# An antibody Fv against an Arm DNA-binding domain

Our target is an Arm DNA-binding domain-containing protein from Bacteroidales, and the sequence here may be just one domain of it. The site spreads over several strands and nearby loops, where lysines and arginines lie among cysteines and hydrophobic side chains.

The target: MSTTISVVCCKCKVLKNNEFHLILRICKGGKRKYESIGISILPSLWDIKQNKPTRKCPNKEYIERLIAEKVKVYTDKVIEFKSQEKNLQQLL

The starting antibody Fv: VH: EVQLVESGGDLVKPGGSLKLSCAASGFTFSDSYMSWVRQTPDKRLEWVATIYSDGDSTYYPDTVKGRFTISRDNAKNTLYLQMSSLKSEDTAMYYCTRIDNSPPTFSQSFDYWGQGTSVTVSS VL: NIMMTQSPSSLAVSAGEKVTMNCKSSQSFREKYTMDDYFAWYQQKPGQSPKLLIYWGSLRESGVPDRFTGSGSGTDFTLTISSVQTEDLAVYYCHQYSDDGLRTFGGGTKLEIK

Every structure and binding outcome we discuss is a computed prediction, and none comes from an experiment. Antibody residues carry HC for heavy chain or LC for light chain, and are numbered sequentially along each chain. Each mutant is built on the best design so far, which we call the reference, and is compared with it.

## CDR-H2 and the light-chain loops

We begin with HC Y52R in CDR-H2 and LC T34D in CDR-L1, a pair expected to hurt binding badly. In the reference, HC Tyr52 lies against the target's Gly29 and Gly30, and LC Thr34 rests on its Val8. The mutant cannot be placed on the target with confidence. Glycines expose backbone that a ring can cover, and valine offers nothing to a charge, so either substitution could be responsible.

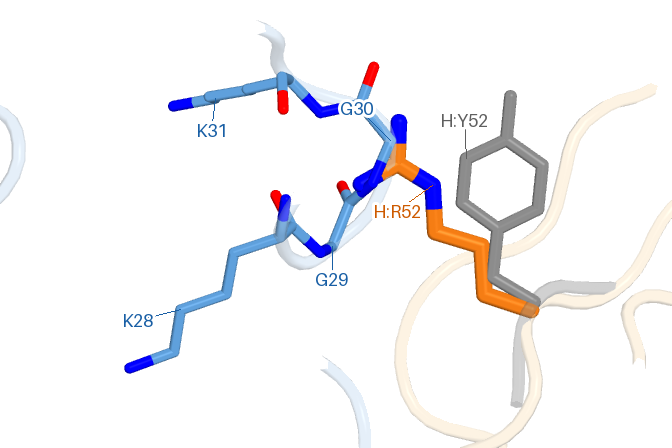
HC Y52R, overlaid on the reference pose near target Gly29 and Gly30, with the old side chain in gray, the new in orange and the target's residues in blue. These views use one predicted model apiece and draw its polar contacts as dashes; the text counts only contacts that most of the models share.

LC R60K, in CDR-L2, leaves predicted binding about the same. Arginine and lysine both make a backbone hydrogen bond to target Lys49, and such a bond plausibly cares little about the side chain. We keep the arginine.

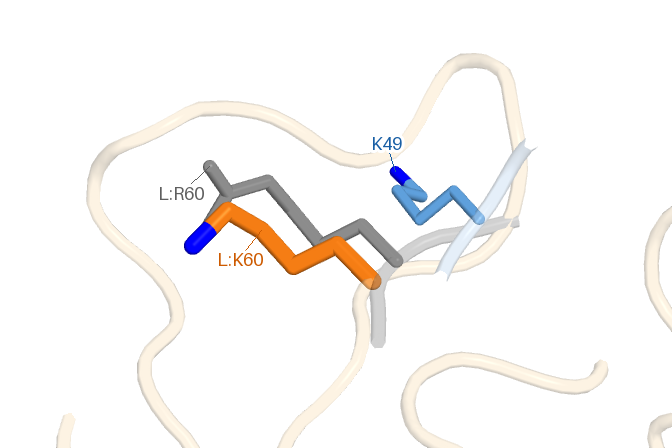
LC R60K beside target Lys49.

Now take LC Y33E with LC Y38D, both in CDR-L1. This mutant is a far poorer predicted binder. LC Tyr33 normally nestles against the target's Cys10, Cys12, Ile23 and Tyr34, while its backbone pairs with that of target Lys11 and Cys12. LC Tyr38 hydrogen-bonds to target Arg32. We have no reliable picture of the new contacts. A carboxylate seems ill suited to the largely nonpolar patch around LC Tyr33, but we cannot separate the two effects.

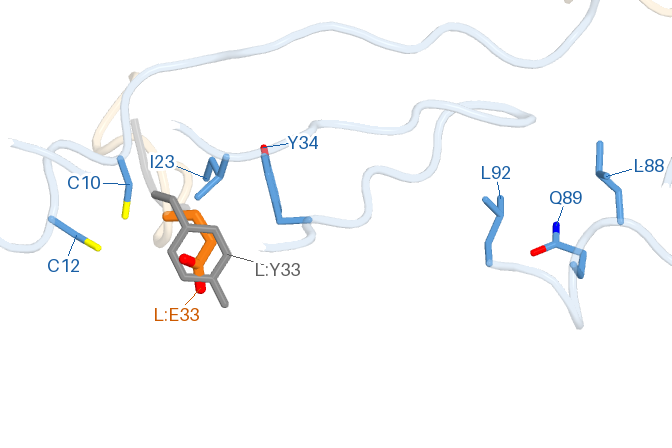
LC Y33E with target Cys10, Cys12, Ile23 and Tyr34.

In the same loop, LC E31D together with LC Y38L is expected to hurt a great deal. LC Glu31 forms salt bridges with the target's Arg25 and Arg32 and a hydrogen bond to its Tyr34. Aspartate keeps the charge but is a carbon shorter, and leucine cannot supply the hydrogen bond of LC Tyr38. The mutant's binding mode is uncertain, perhaps because both changes loosen the hold on target Arg32.

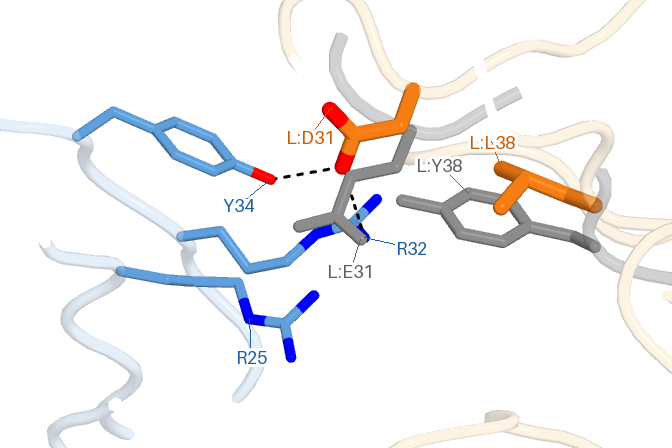
LC E31D and LC Y38L around target Arg25, Arg32 and Tyr34.

## CDR-H3 and the surrounding loops

Combining HC P104L with LC Y33G gives a much poorer predicted binder. HC Pro104, in CDR-H3, sits against target Gln50 and makes a backbone hydrogen bond to target Asn51. Leucine releases proline's restraint on that loop, while glycine removes the ring covering the target's Cys10 and Cys12. No convincing complex emerges, and added flexibility or lost packing could each explain that.

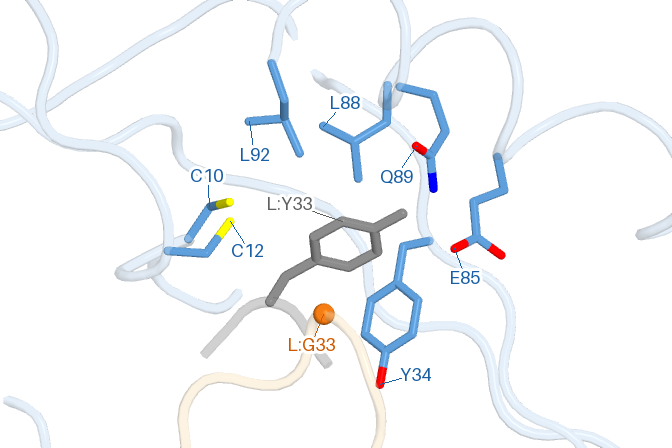
LC Y33G, overlaid on the reference pose, near target Cys10, Cys12 and Tyr34.

What about HC P104T with HC F106K, both in CDR-H3? They are expected to hurt severely. The proline against target Gln50 is gone, as is the phenyl ring against target Thr4, and their replacements cannot be located reliably. Lysine may be unwelcome on so positive a surface, although losing the proline might be enough by itself.

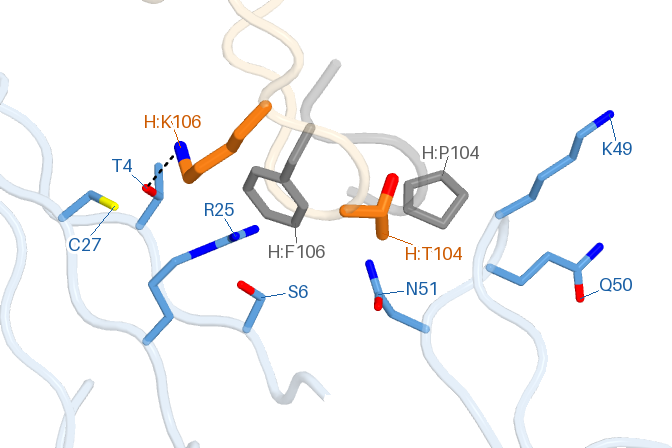
HC F106K and HC P104T with target Thr4, Arg25, Gln50 and Asn51.

Over in CDR-H1, HC Y33N makes little difference to predicted binding. The tyrosine only grazes the target's Ser2, Cys27 and Gly30, and the asparagine only grazes its Gly29. In this reference there is apparently little to lose or gain, and the tyrosine stays.

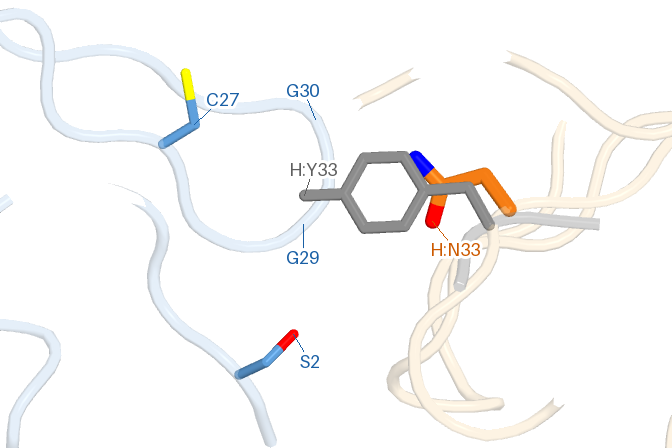
HC Y33N near target Ser2, Cys27, Gly29 and Gly30.

The mutant carrying HC P104K and LC Y38D is a poorer predicted binder. It replaces both the proline at target Gln50 and Asn51 and the tyrosine bonded to target Arg32. You might expect aspartate to pair with that arginine, but we have no trustworthy arrangement showing it. It may fall short, or the lysine in CDR-H3 may outweigh any benefit.

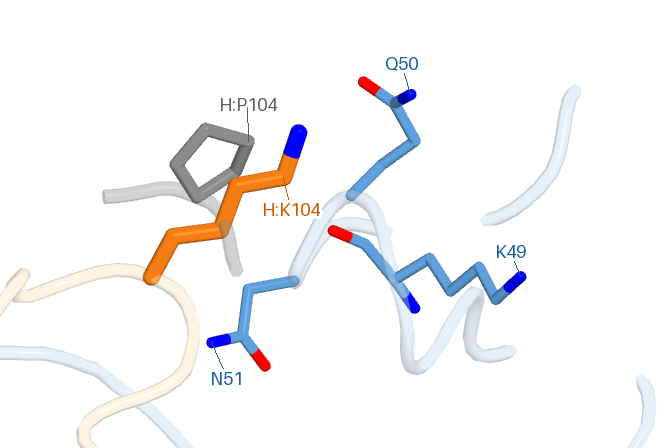
HC P104K beside target Lys49, Gln50 and Asn51.

HC D31W in CDR-H1, paired with HC S57T in CDR-H2, is expected to hurt greatly. HC Asp31 merely brushes target Met1, as HC Ser57 does target Gly29, yet the mutant has no well-defined placement. Those faint contacts do not explain the loss, and blaming tryptophan's bulk would be a guess.

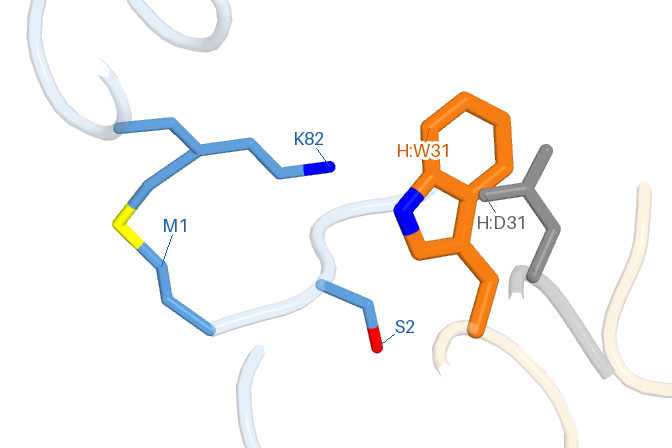
HC D31W near target Met1 and Ser2.

## Around target Arg32 and Lys49

With HC F106M and LC D99W, we get a far poorer predicted binder. In the reference, HC Phe106 leans on target Thr4, and LC Asp99 in CDR-L3 forms a salt bridge with target Arg32. Methionine trades a flat ring for a flexible chain, and tryptophan trades a charge for bulk. Either might disturb the fit, but the new contacts are unresolved.

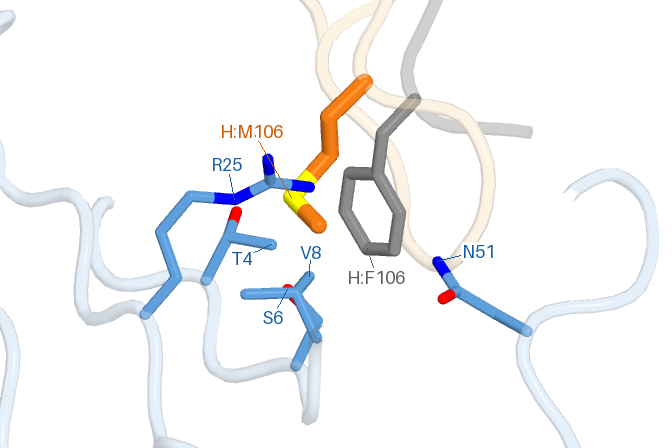
HC F106M, overlaid on the reference pose, near target Thr4, Ser6 and Arg25.

Next comes LC Y38E on its own, and it is a far better predicted binder. The tyrosine's hydrogen bond to target Arg32 becomes a salt bridge. Elsewhere, HC Tyr33 now settles against target Gly30 and hydrogen-bonds to its backbone. Glutamate probably supplies both the charge and the reach to engage the arginine. The shorter aspartate appears here only alongside other substitutions, so the role of length remains an inference. This mutant becomes the reference.

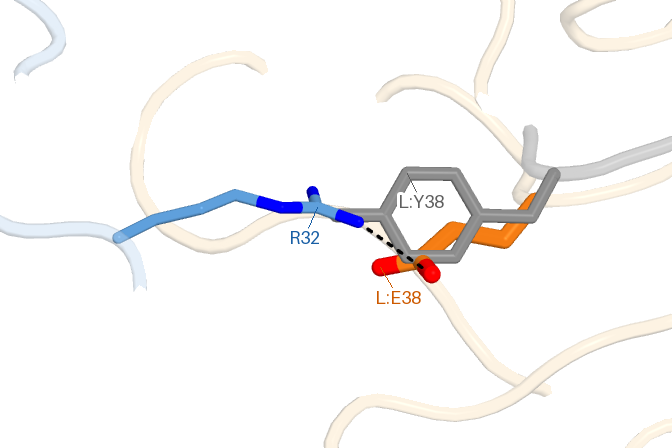
LC Y38E beside target Arg32.

On that background, HC Y59D with LC R60T is expected to help. Neither tyrosine nor aspartate at HC position 59, in CDR-H2, holds a steady contact with the target, and LC Thr60 keeps the backbone hydrogen bond to target Lys49. The gains lie elsewhere: HC Asp54 meets target Met1, and LC Leu59 recovers its starting contact with target Lys49. Both substitutions make the antibody more negative, which may suit this basic site, but neither can take the credit alone. We carry both into the new reference.

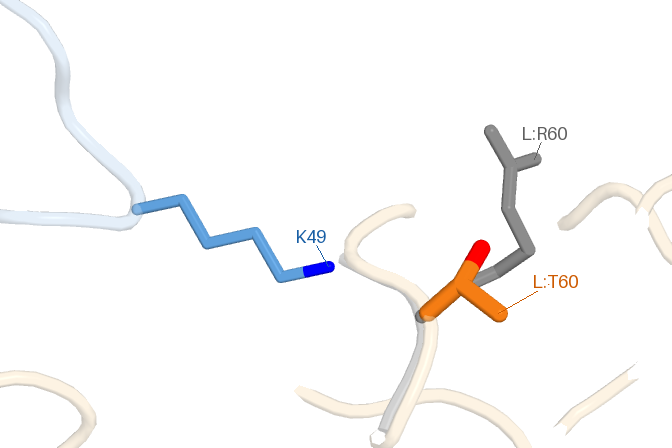
LC R60T beside target Lys49.

HC Q108D, in CDR-H3, yields a much poorer predicted binder. In the current reference, the glutamine only skims target Arg32, whereas aspartate forms a salt bridge with it. But packing is lost between HC Phe106 and that same arginine, between HC Tyr33 and target Cys27, and between HC Asp54 and target Met1. The arginine already pairs with LC Glu31 and LC Glu38, so another acid may add little while pulling the interface out of shape.

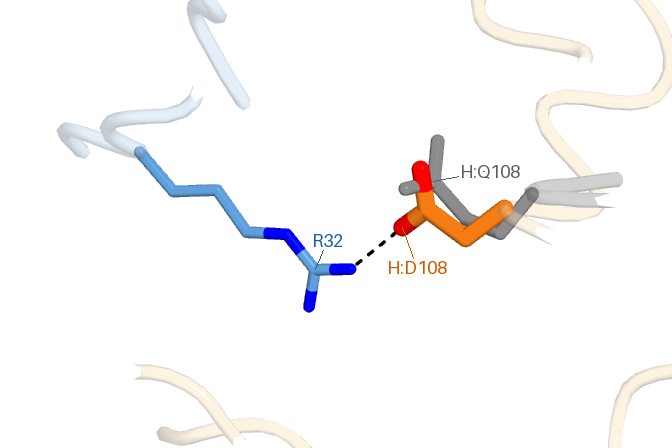
HC Q108D beside target Arg32.

## The target's glycine loop and N-terminal stretch

Together, HC Y52K and LC T34N are expected to hurt badly. They replace the ring lying over target Gly29 and Gly30 and the threonine touching target Val8, leaving no dependable model of the complex. As with arginine and aspartate at these positions, a flat surface and a methyl group vanish together, so we cannot tell which matters more.

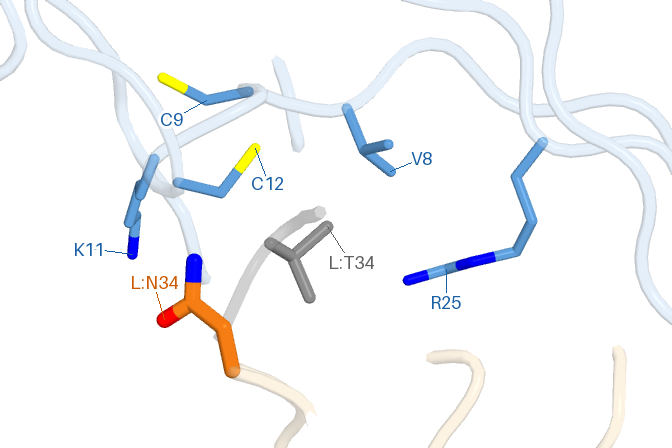
LC T34N, overlaid on the reference pose, near target Val8, Cys9 and Lys11.

HC D54P, in CDR-H2, is expected neither to help nor to hurt appreciably. Aspartate rests on target Met1, and proline rests on target Ser2 instead. HC Asp31 gains a hydrogen bond to the backbone of target Met1, while HC Asn101 loses its backbone hydrogen bond to target Thr4. The changes seem to cancel, and the reference stands.

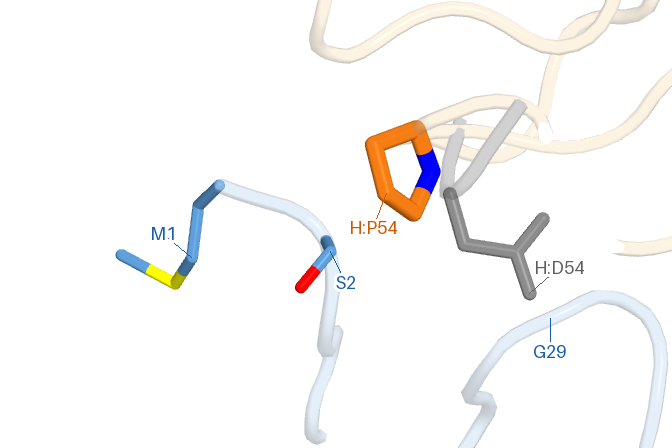
HC D54P near target Met1, Ser2 and Gly29.

## The whole interface

The best design overall carries LC Y38E, HC Y59D and LC R60T. It is a far better predicted binder than the start, although confidence in its modelled interface is only moderate.

Its sequence: VH: EVQLVESGGDLVKPGGSLKLSCAASGFTFSDSYMSWVRQTPDKRLEWVATIYSDGDSTDYPDTVKGRFTISRDNAKNTLYLQMSSLKSEDTAMYYCTRIDNSPPTFSQSFDYWGQGTSVTVSS VL: NIMMTQSPSSLAVSAGEKVTMNCKSSQSFREKYTMDDEFAWYQQKPGQSPKLLIYWGSLTESGVPDRFTGSGSGTDFTLTISSVQTEDLAVYYCHQYSDDGLRTFGGGTKLEIK

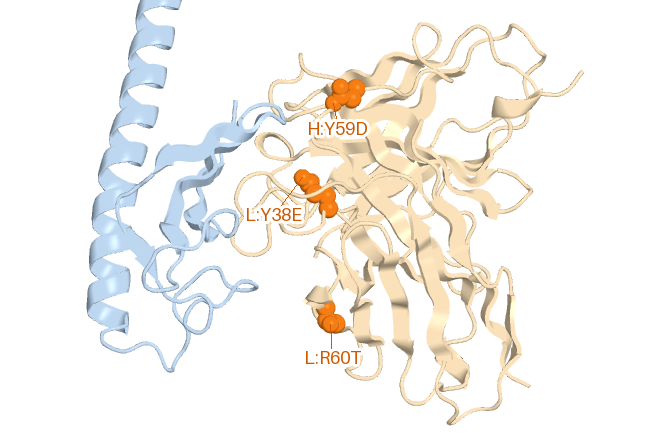
The final complex, with the target in pale blue, the antibody in pale orange and the side chains of LC Y38E, HC Y59D and LC R60T as orange spheres.

So what does this target want? Most clearly, the predictions favor glutamate at LC position 38, facing target Arg32 alongside LC Glu31, which also reaches target Arg25. LC Asp36 pairs with target Lys11, though no mutant tests it.

They also favor keeping the packing residues: aromatic LC Tyr33 on the patch around target Cys12, HC Tyr52 over the glycine loop, HC Phe106 against target Arg25, Cys27 and Arg32, rigid HC Pro104 at target Gln50, and small LC Thr34 at target Val8. That evidence comes from paired substitutions, so each residue's share is uncertain. There is more freedom at LC position 60, which bonds through backbone, and at HC position 54, which accepts proline.

What the predictions disfavor is trading those packing side chains for charged or flexible ones, or adding aspartate at HC position 108. Even on this basic surface, a new salt bridge seems worthwhile only when the packing around it survives.